# Mutating a nanobody against a Sulfurovum HPt domain

The target was an HPt domain-containing protein from an unclassified Sulfurovum.

Target sequence: MQKLIDETEAKAYVFLKEFGFEEDEIVPIVAKGKRDLETTLKNLEQMLSRPEAYSHDQADSILHALKGLLAQMGNKEKAEETEALREHPDRQKMLAWLERSRL

Starting nanobody, numbered sequentially rather than by an antibody scheme: EVQLVESGGGLVQAGGSLRLSCVASGITLNDGLKAWYRQPPGNERDWVATILGDLTTYADSVKGRFTVSRDNAKNTLYLQMNSLEPEDTATYYCWDNAYDIWGQGTLVTVSS

Structure prediction before any mutation:
Amino acid sequence: MQKLIDETEAKAYVFLKEFGFEEDEIVPIVAKGKRDLETTLKNLEQMLSRPEAYSHDQADSILHALKGLLAQMGNKEKAEETEALREHPDRQKMLAWLERSRL
Amino acid sequence: EVQLVESGGGLVQAGGSLRLSCVASGITLNDGLKAWYRQPPGNERDWVATILGDLTTYADSVKGRFTVSRDNAKNTLYLQMNSLEPEDTATYYCWDNAYDIWGQGTLVTVSS
């Protein structure tokens, strides 16, 4: 989680500057995006924590939200990884992805 | 199923104005990052303008002449182009960052 959040925060500054935003505009945008990303990743972690709590529909919704947040912050590689998880949904693959994102 | 369709392009004299529209279908537009790009004949696609929530930004070459806006009730993104110059001749594309989709483009030709 923290590795992905830190990586995405750094990418967001570069990404938004390419669209002509100024520093004072970028700071609050990135702060909000970072909070939303943290919350959404925690929701995914909770969904995946127990097999009996897992719902394909809920996991799909969370992954869709993650794709949007990651793309909006300029982390296109991770956004595509979440879309790939939605195409072939599997709880164990999602857990592995989430665990790689911690490191 | 998700589509962006641009319209409003055409032939216009230098100094003239055009308003481009980009209608979304299959989804409701949101407040996320959206942009207009243009591709001059024989050249690469260039960024023109961005809207993110209420914030707008513009390439230096179009500042003061172009205005991007969004009407969520009509599910439409707009580009108002004023004081057009021959260098503005290009195919104009709208792009939605969240879905990573492009419209088909609309051609603007500015004659001197």

All structures and outcomes described here are computed predictions, plausible but untested by experiment.

## Variant 1: L55I and D100K

The nanobody's Leu55, in CDR2, lay against the target's Phe21 and Ile29, while its Asp100, in CDR3, sat near the like-charged target Glu80. With L55I and D100K, predicted affinity was lower than for the starting design, which remained the parent sequence, the best so far. The variant had no reliable binding pose, so any benefit from removing the charge repulsion could not be seen.

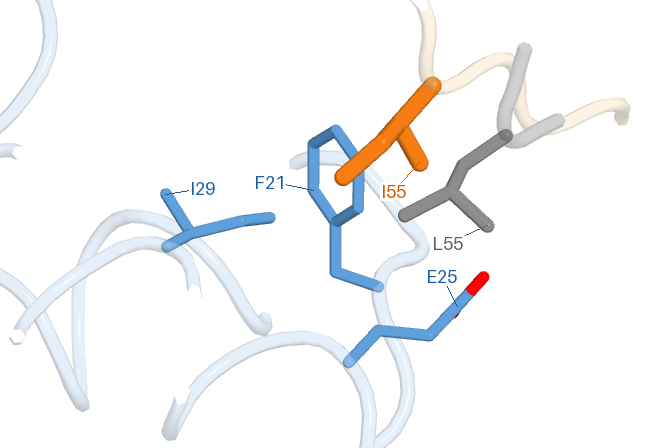
L55I beside target Phe21, Glu25 and Ile29, with the old side chain in gray, the new one in orange and target residues in blue. Throughout, dashed lines are the polar contacts of just the one model drawn; only those that persist from model to model count as bonds in the text.

## Variant 2: T50M and A98Q

Thr50 in CDR2 contacted the target's Phe19 and Phe21, and Ala98 in CDR3 only grazed target Lys67. Together, T50M and A98Q were predicted to destabilize the complex greatly, and both were dropped. The model could not place the variant with confidence. Methionine may have been too long for the space beside the two rings.

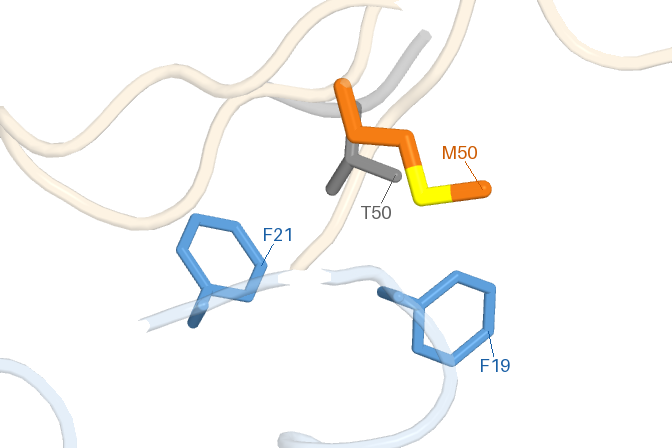
T50M beside target Phe19 and Phe21.

## Variant 3: L33V and T57F

Leu33 in CDR1 rested on target Phe19. Thr57 in CDR2 hydrogen-bonded to that residue's backbone and lay against target Gly20 and Phe21. Combining L33V with T57F gave a much poorer predicted binder, which was discarded. No dependable pose emerged, but valine has less reach than leucine, and phenylalanine lacks threonine's hydrogen-bonding hydroxyl, so either could have been responsible.

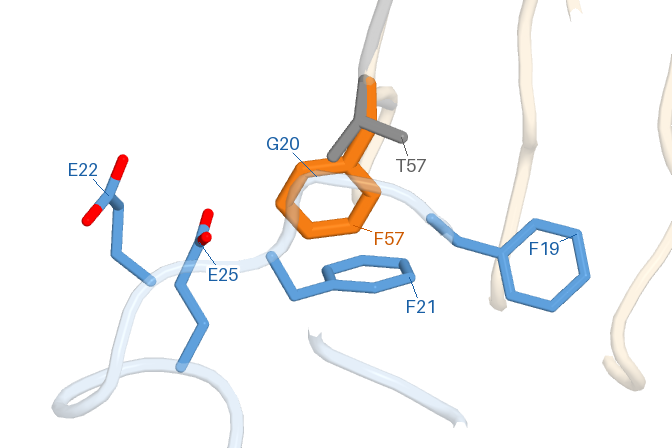
T57F laid onto the parent's pose, near target Phe19, Gly20, Phe21, Glu22 and Glu25.

## Variant 4: G32N and T50D

G32N added a side chain where CDR1 brushed target Gln72, and T50D replaced the threonine lying against target Phe19 and Phe21. The pair was computed to be highly unfavorable, and the parent sequence stood. The binding geometry was uncertain, although burying a carboxylate against aromatic rings would plausibly be costly.

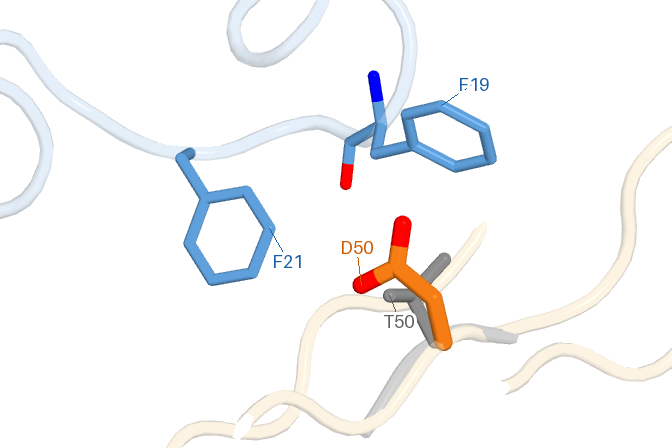
T50D laid onto the parent's pose, near target Phe19 and Phe21.

## Variant 5: L33F and A98F

L33F and A98F put aromatic rings in place of the leucine on target Phe19 and the alanine at the edge of target Lys67. Predicted affinity was much higher, and this variant became the parent sequence.

Phe33 reached the target's Phe15, Leu16, Phe19 and Phe21. Phe98 lay along the target helix bearing His64, Lys67 and Gly68, and its backbone hydrogen-bonded to Lys67. Elsewhere, the nanobody's framework Trp47 gained contact with target Gly20, and Asp100 formed a salt bridge with target Lys76. The rings probably covered surface that the smaller residues had left exposed, though their separate shares were unknown.

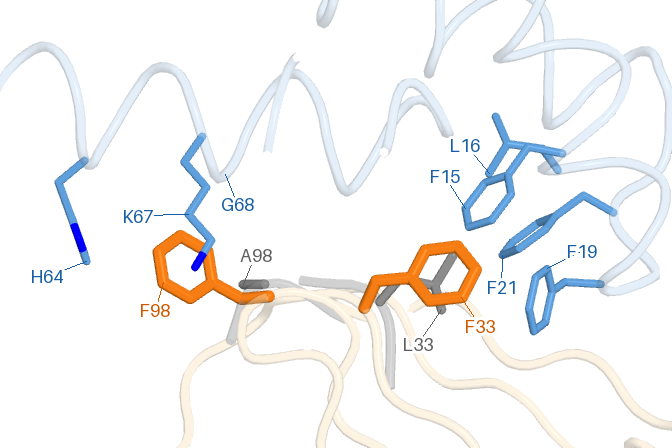
L33F and A98F among target Phe15, Leu16, Phe19, Phe21, His64, Lys67 and Gly68.

## Variant 6: L55N and F98Y

L55N made a polar residue of the leucine touching target Phe21 and Ile29, while F98Y added a hydroxyl to the ring on target His64, Lys67 and Gly68. The variant was about level with the parent sequence by the score and was not adopted. Tyr98 kept the ring's contacts and added hydrogen bonds to target His64 and Arg86, whereas Asn55 lost Ile29. A gain may have offset a loss, or neither may have mattered much.

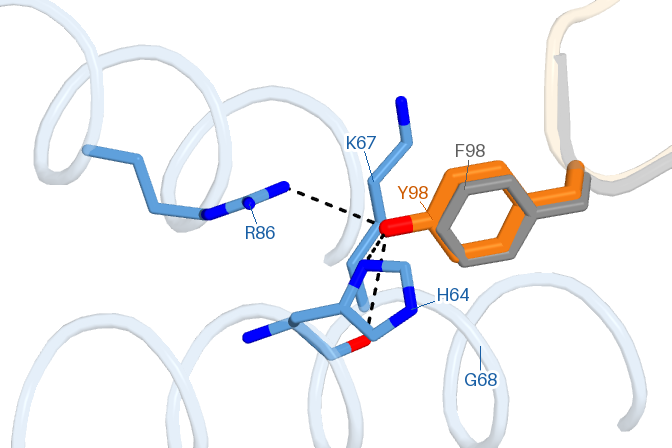
F98Y beside target His64, Lys67, Gly68 and Arg86.

## Variant 7: T50L and T57S

T50L and T57S altered the CDR2 threonines that flanked target Phe19 and Phe21, with Thr57 also touching Gly20 and bonding to the Phe19 backbone. This variant was far inferior by the score and was set aside.

Leu50 still met both rings, and Ser57 kept the hydrogen bond but lost Gly20. The nanobody's Phe33, Leu52 and Leu55 all lost contact with target Phe21, while its Asn97 gained a bond to the target's Gln72 backbone. The mutations appeared to have disturbed the fit around Phe21 as a whole.

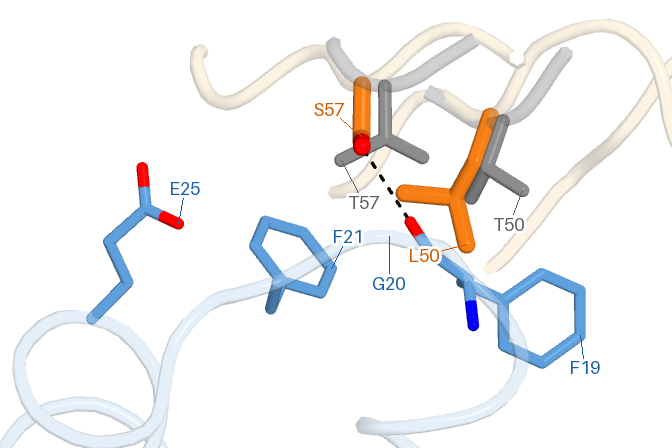
T57S and T50L near target Phe19, Gly20, Phe21 and Glu25.

## Variant 8: L55R and N97T

Leu55 covered target Phe21 and Ile29, and Asn97 in CDR3 sat against target Ala71, hydrogen-bonded to its backbone. L55R with N97T was predicted to destabilize the complex, so neither was kept. Arg55 preserved the leucine's contacts, but Thr97 only skimmed target Phe15, Ala71 and Gln72. The shorter side chain's lost hydrogen bond was a likely cause, though the new charge at 55 could have contributed.

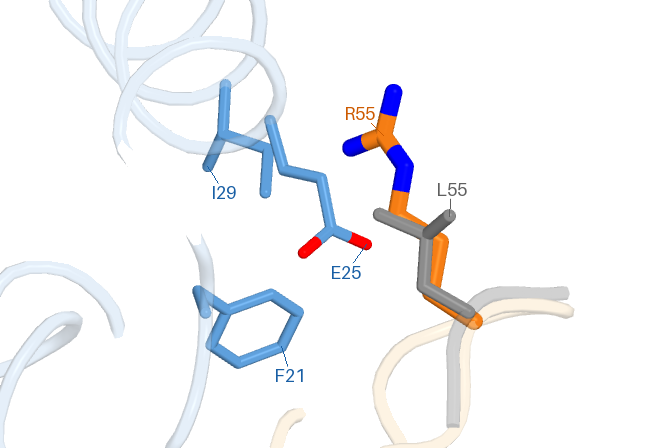
L55R beside target Phe21, Glu25 and Ile29.

## Variant 9: L52T and F98A

L52T shortened a CDR2 residue that touched target Phe21, Ile29 and Gln72, and F98A removed the ring from target His64, Lys67 and Gly68. Predicted affinity was far lower, leaving the parent sequence unchanged. No convincing pose was found, presumably because nonpolar surface had been stripped from two parts of the interface at once.

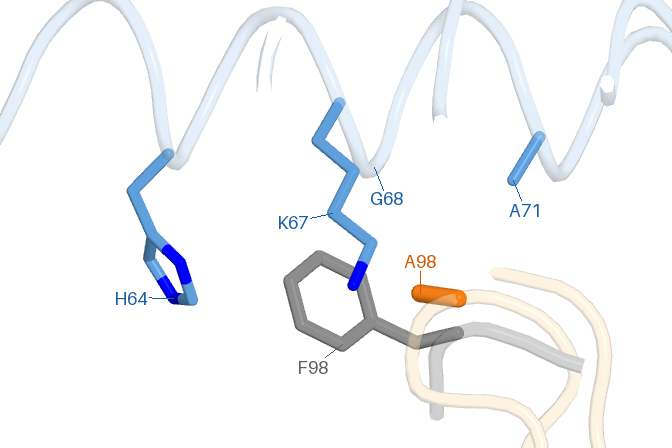
F98A near target His64, Lys67, Gly68 and Ala71.

## Variant 10: L55P and N97D

L55P replaced the leucine on target Phe21 and Ile29, while N97D replaced the asparagine bonded to the target's Ala71 backbone. The result was a much poorer predicted binder and was rejected. Its placement was unresolved. Proline may have distorted CDR2, and aspartate, unlike asparagine, cannot donate a side-chain hydrogen bond to a backbone carbonyl.

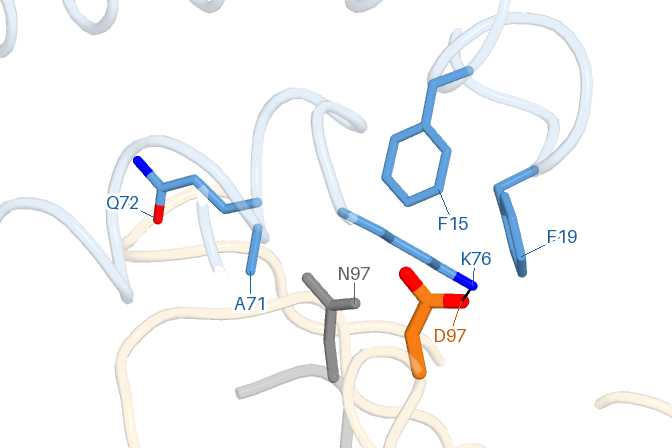
N97D near target Phe15, Phe19, Ala71, Gln72 and Lys76.

## Variant 11: T57N and F98Y

T57N changed the threonine on the target's Phe19 to Phe21 stretch, and F98Y again modified the ring on target His64, Lys67 and Gly68. The combination was computed to be unfavorable and was not retained.

Asn57 hydrogen-bonded to the backbones of target Phe19 and Gly20, and Tyr98 to target His64 and Arg86. The nanobody's Phe33 picked up target Gln72, but both it and Leu52 lost target Phe21. Extra hydrogen bonds thus did not ensure a gain, perhaps because nonpolar packing had loosened.

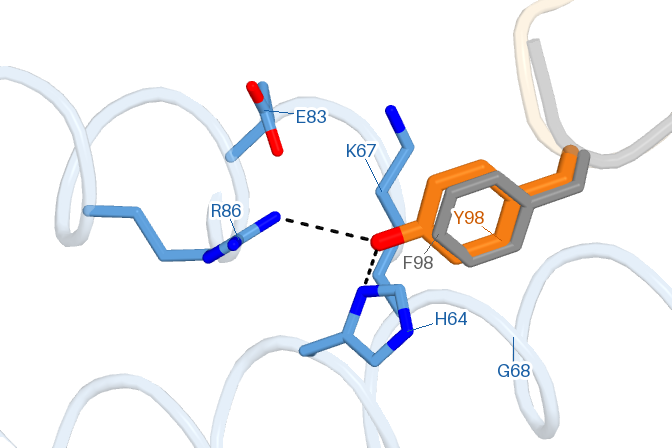
F98Y beside target His64, Lys67, Gly68, Glu83 and Arg86.

## Variant 12: T28P and T56L

T28P in CDR1 and T56L in CDR2 replaced threonines that had no persistent contact with the target. They were predicted to stabilize the complex, and both entered the parent sequence.

Neither new residue engaged the target. However, the nanobody's Phe33 exchanged target Phe21 for Gln72, and Asn97 gained a hydrogen bond to the Gln72 backbone. The effect was probably indirect, perhaps through loop shape, since proline restricts backbone motion.

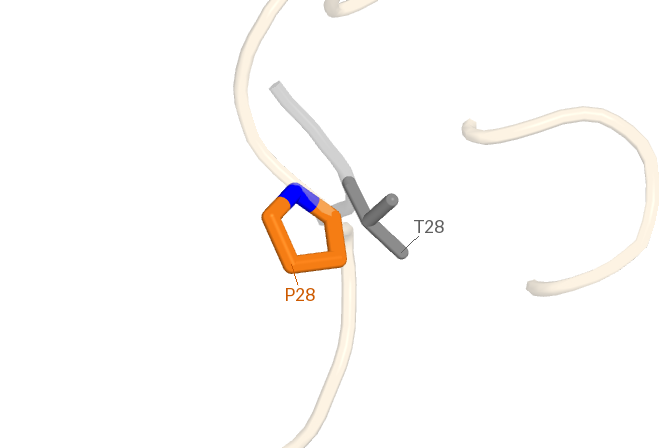
T28P, with no target residue close enough to be drawn.

## Variant 13: F33V and D100Q

Phe33 now nestled among target Phe15, Leu16, Phe19 and Gln72, and Asp100 paired with target Lys76. F33V with D100Q was far inferior by the score, and the parent sequence was kept. The model offered no trustworthy pose. Valine was probably too small to replace the ring, and neutral glutamine could not form the salt bridge.

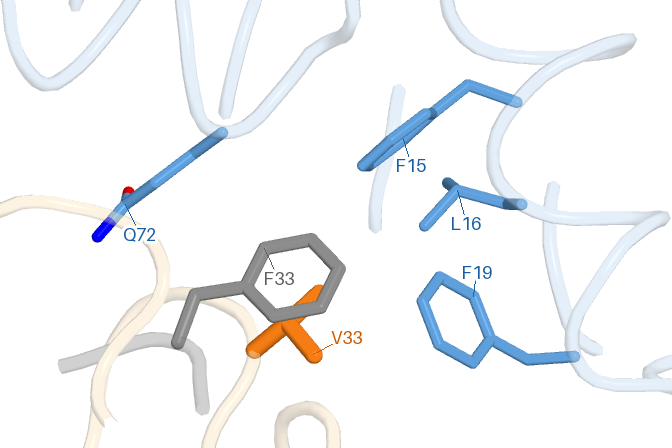
F33V near target Phe15, Leu16, Phe19 and Gln72.

## Variant 14: F33L and D54G

F33L restored the original leucine in place of the ring touching target Phe15, Leu16, Phe19 and Gln72. D54G removed a CDR2 side chain with no lasting target contact. Predicted affinity was lower, and the variant was dropped.

Leu33 held Phe15 and Phe19 but missed Leu16 and Gln72, and the nanobody's Asn97 lost its bond to Gln72. Gly54 stayed clear of the target, so the smaller residue at 33 was the likelier cause.

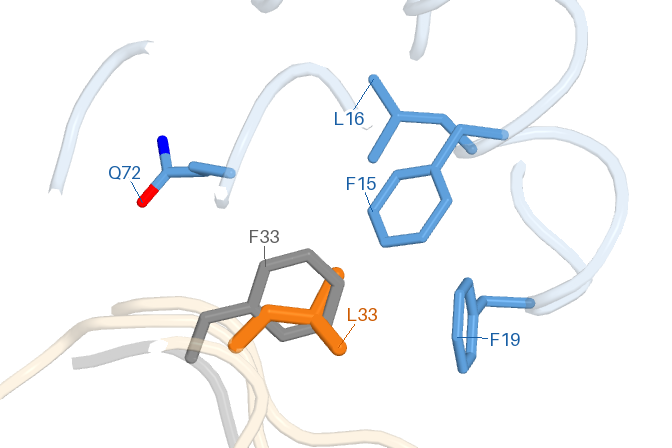
F33L beside target Phe15, Leu16, Phe19 and Gln72.

## Variant 15: K34H and D54G

K34H in CDR1 was paired with D54G in CDR2, at positions where neither old residue steadily touched the target. This variant was a better predicted binder and became the parent sequence. His34 and Gly54 also made no steady contact, so the contacts did not explain the improvement.

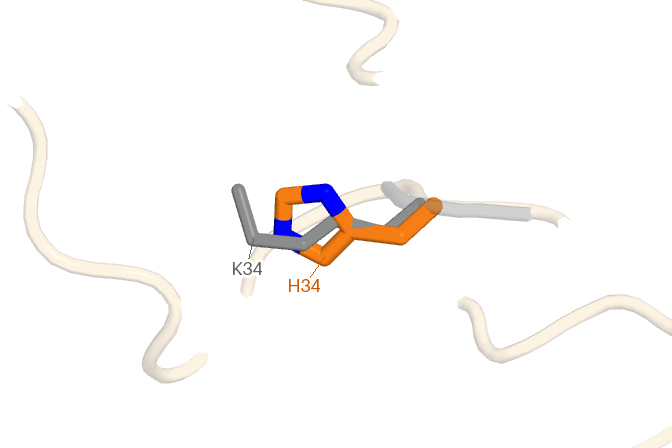
K34H, with no target residue close enough to be drawn.

## Variant 16: F33W and Y99V

F33W enlarged the ring set among target Phe15, Leu16, Phe19 and Gln72, and Y99V replaced a CDR3 tyrosine that lightly touched target Lys67. The mutations were computed to be strongly unfavorable and were discarded. No pose could be assigned confidently. Tryptophan may have overfilled the site, or Tyr99 may have been supporting its loop.

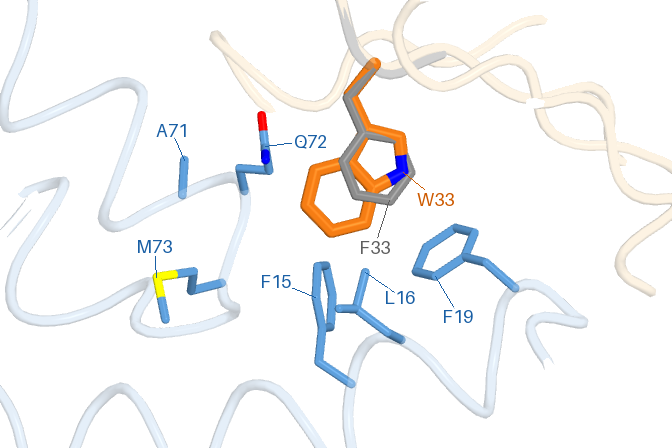
F33W laid onto the parent's pose, near target Phe15, Leu16, Phe19, Ala71, Gln72 and Met73.

## Variant 17: F33L and G54D

F33L again removed the ring from target Phe15, Leu16, Phe19 and Gln72, while G54D returned aspartate to a position without steady target contact. The variant was inferior by the score, so the parent sequence stayed.

Leu33 reached only Phe15 and Phe19. The nanobody also lost Ala35's contact with target Phe19, Thr50's hydrogen bond to the Phe19 backbone, and Asn97's bond to target Gln72. F33L had now accompanied a decline whichever way position 54 changed, suggesting that the ring itself mattered.

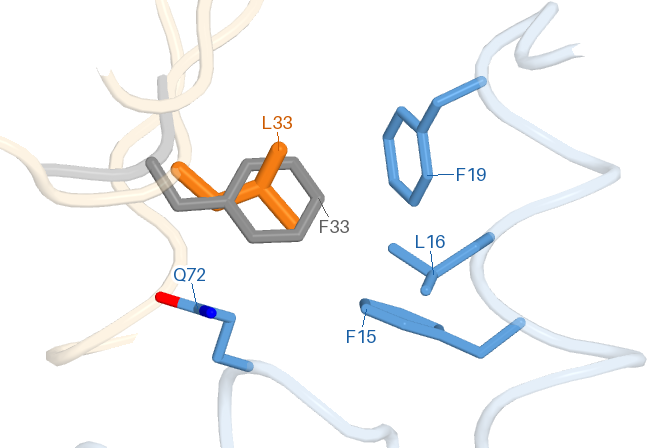
F33L near target Phe15, Leu16, Phe19 and Gln72.

## Variant 18: L52P and F98L

Leu52 spanned target Phe21, Ile29 and Gln72, and Phe98 lay on target His64, Lys67 and Gly68. L52P and F98L were predicted to destabilize the complex severely and were not carried forward. The pose was indeterminate. Proline could have bent CDR2, and branched leucine may have covered the helix less well than a flat ring.

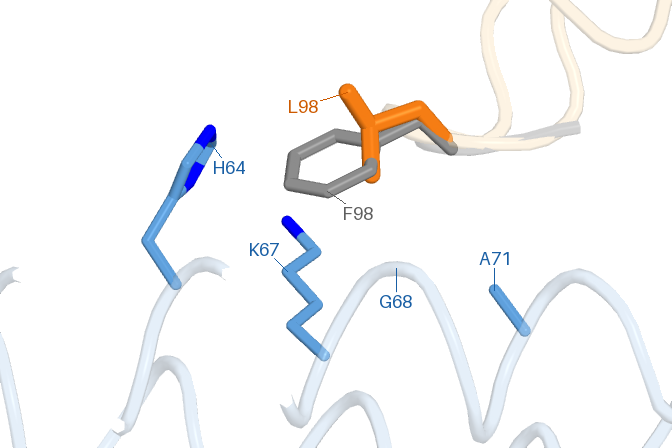
F98L near target His64, Lys67, Gly68 and Ala71.

## Variant 19: F33H and L55F

F33H placed a smaller, polar ring at the site formed by target Phe15, Leu16, Phe19 and Gln72, while L55F enlarged the residue on target Phe21 and Ile29. Predicted affinity was much lower, and the parent sequence was retained.

His33 contacted only Phe15 and Phe19, whereas Phe55 kept the leucine's partners. The nanobody's Ala35 lost target Phe19, Thr50 lost its backbone bond there, and Leu52 lost target Ile29. Histidine probably suited the nonpolar site poorly, and Phe55 may have crowded Leu52.

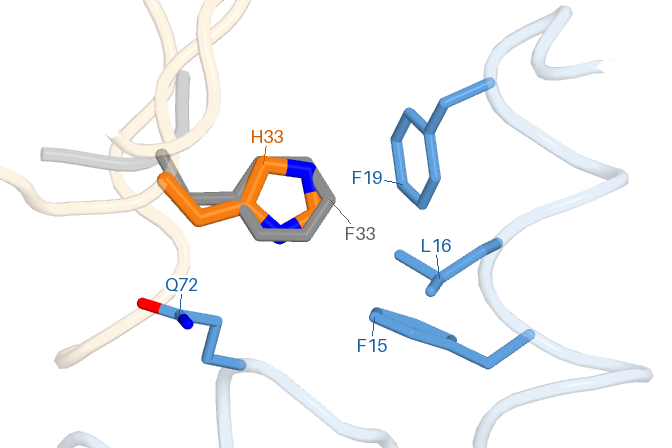
F33H beside target Phe15, Leu16, Phe19 and Gln72.

## The resulting design

The best design was variant 15, carrying T28P, L33F, K34H, D54G, T56L and A98F. It was a far better predicted binder than the starting nanobody, with a confidently modelled interface.

Final sequence: EVQLVESGGGLVQAGGSLRLSCVASGIPLNDGFHAWYRQPPGNERDWVATILGGLLTYADSVKGRFTVSRDNAKNTLYLQMNSLEPEDTATYYCWDNFYDIWGQGTLVTVSS

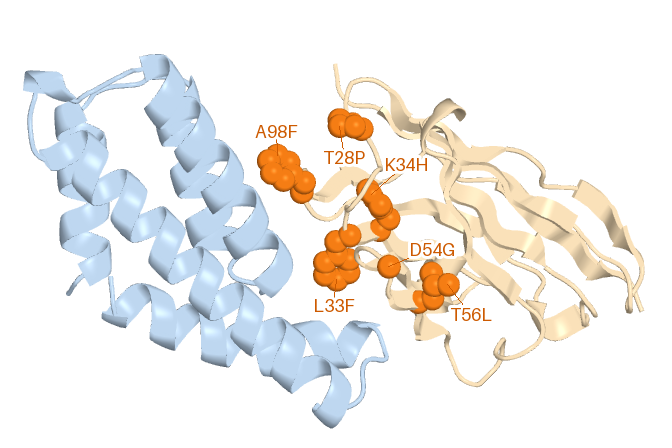
The final complex, with the target in pale blue, the nanobody in pale orange and side chains that differ from the start as orange spheres.

## What this target wants from a binder

The predictions favored close nonpolar packing around the target's Phe19 and Phe21. The nanobody's Phe33, Ala35, Trp47, Thr50 and Trp95 surrounded Phe19, while Leu52 and Leu55 covered Phe21 and Ile29. Phenylalanine was preferred at 33, where it also reached target Phe15, Leu16 and Gln72. A flat ring was favored at 98 as well, against target His64, Lys67 and Gly68, with tyrosine a possible alternative.

The favored polar residues were compact threonines at 50 and 57, bonded to the target's Phe19 backbone, Asn97 bonded to the backbones of target Ala71 and Gln72, and an acidic residue at 100 opposite target Lys76. Position 55 seemed more tolerant, and positions outside the contact surface also offered predicted gains.

The predictions argued against smaller, larger or more polar residues at 33, loss of the ring at 98, proline at 52 or 55, and the replacements tried at 50, 57, 97 and 100. They also gave no reason to trade packing on Phe21 for extra hydrogen bonds. Because mutations came in pairs, each preference remained an inference.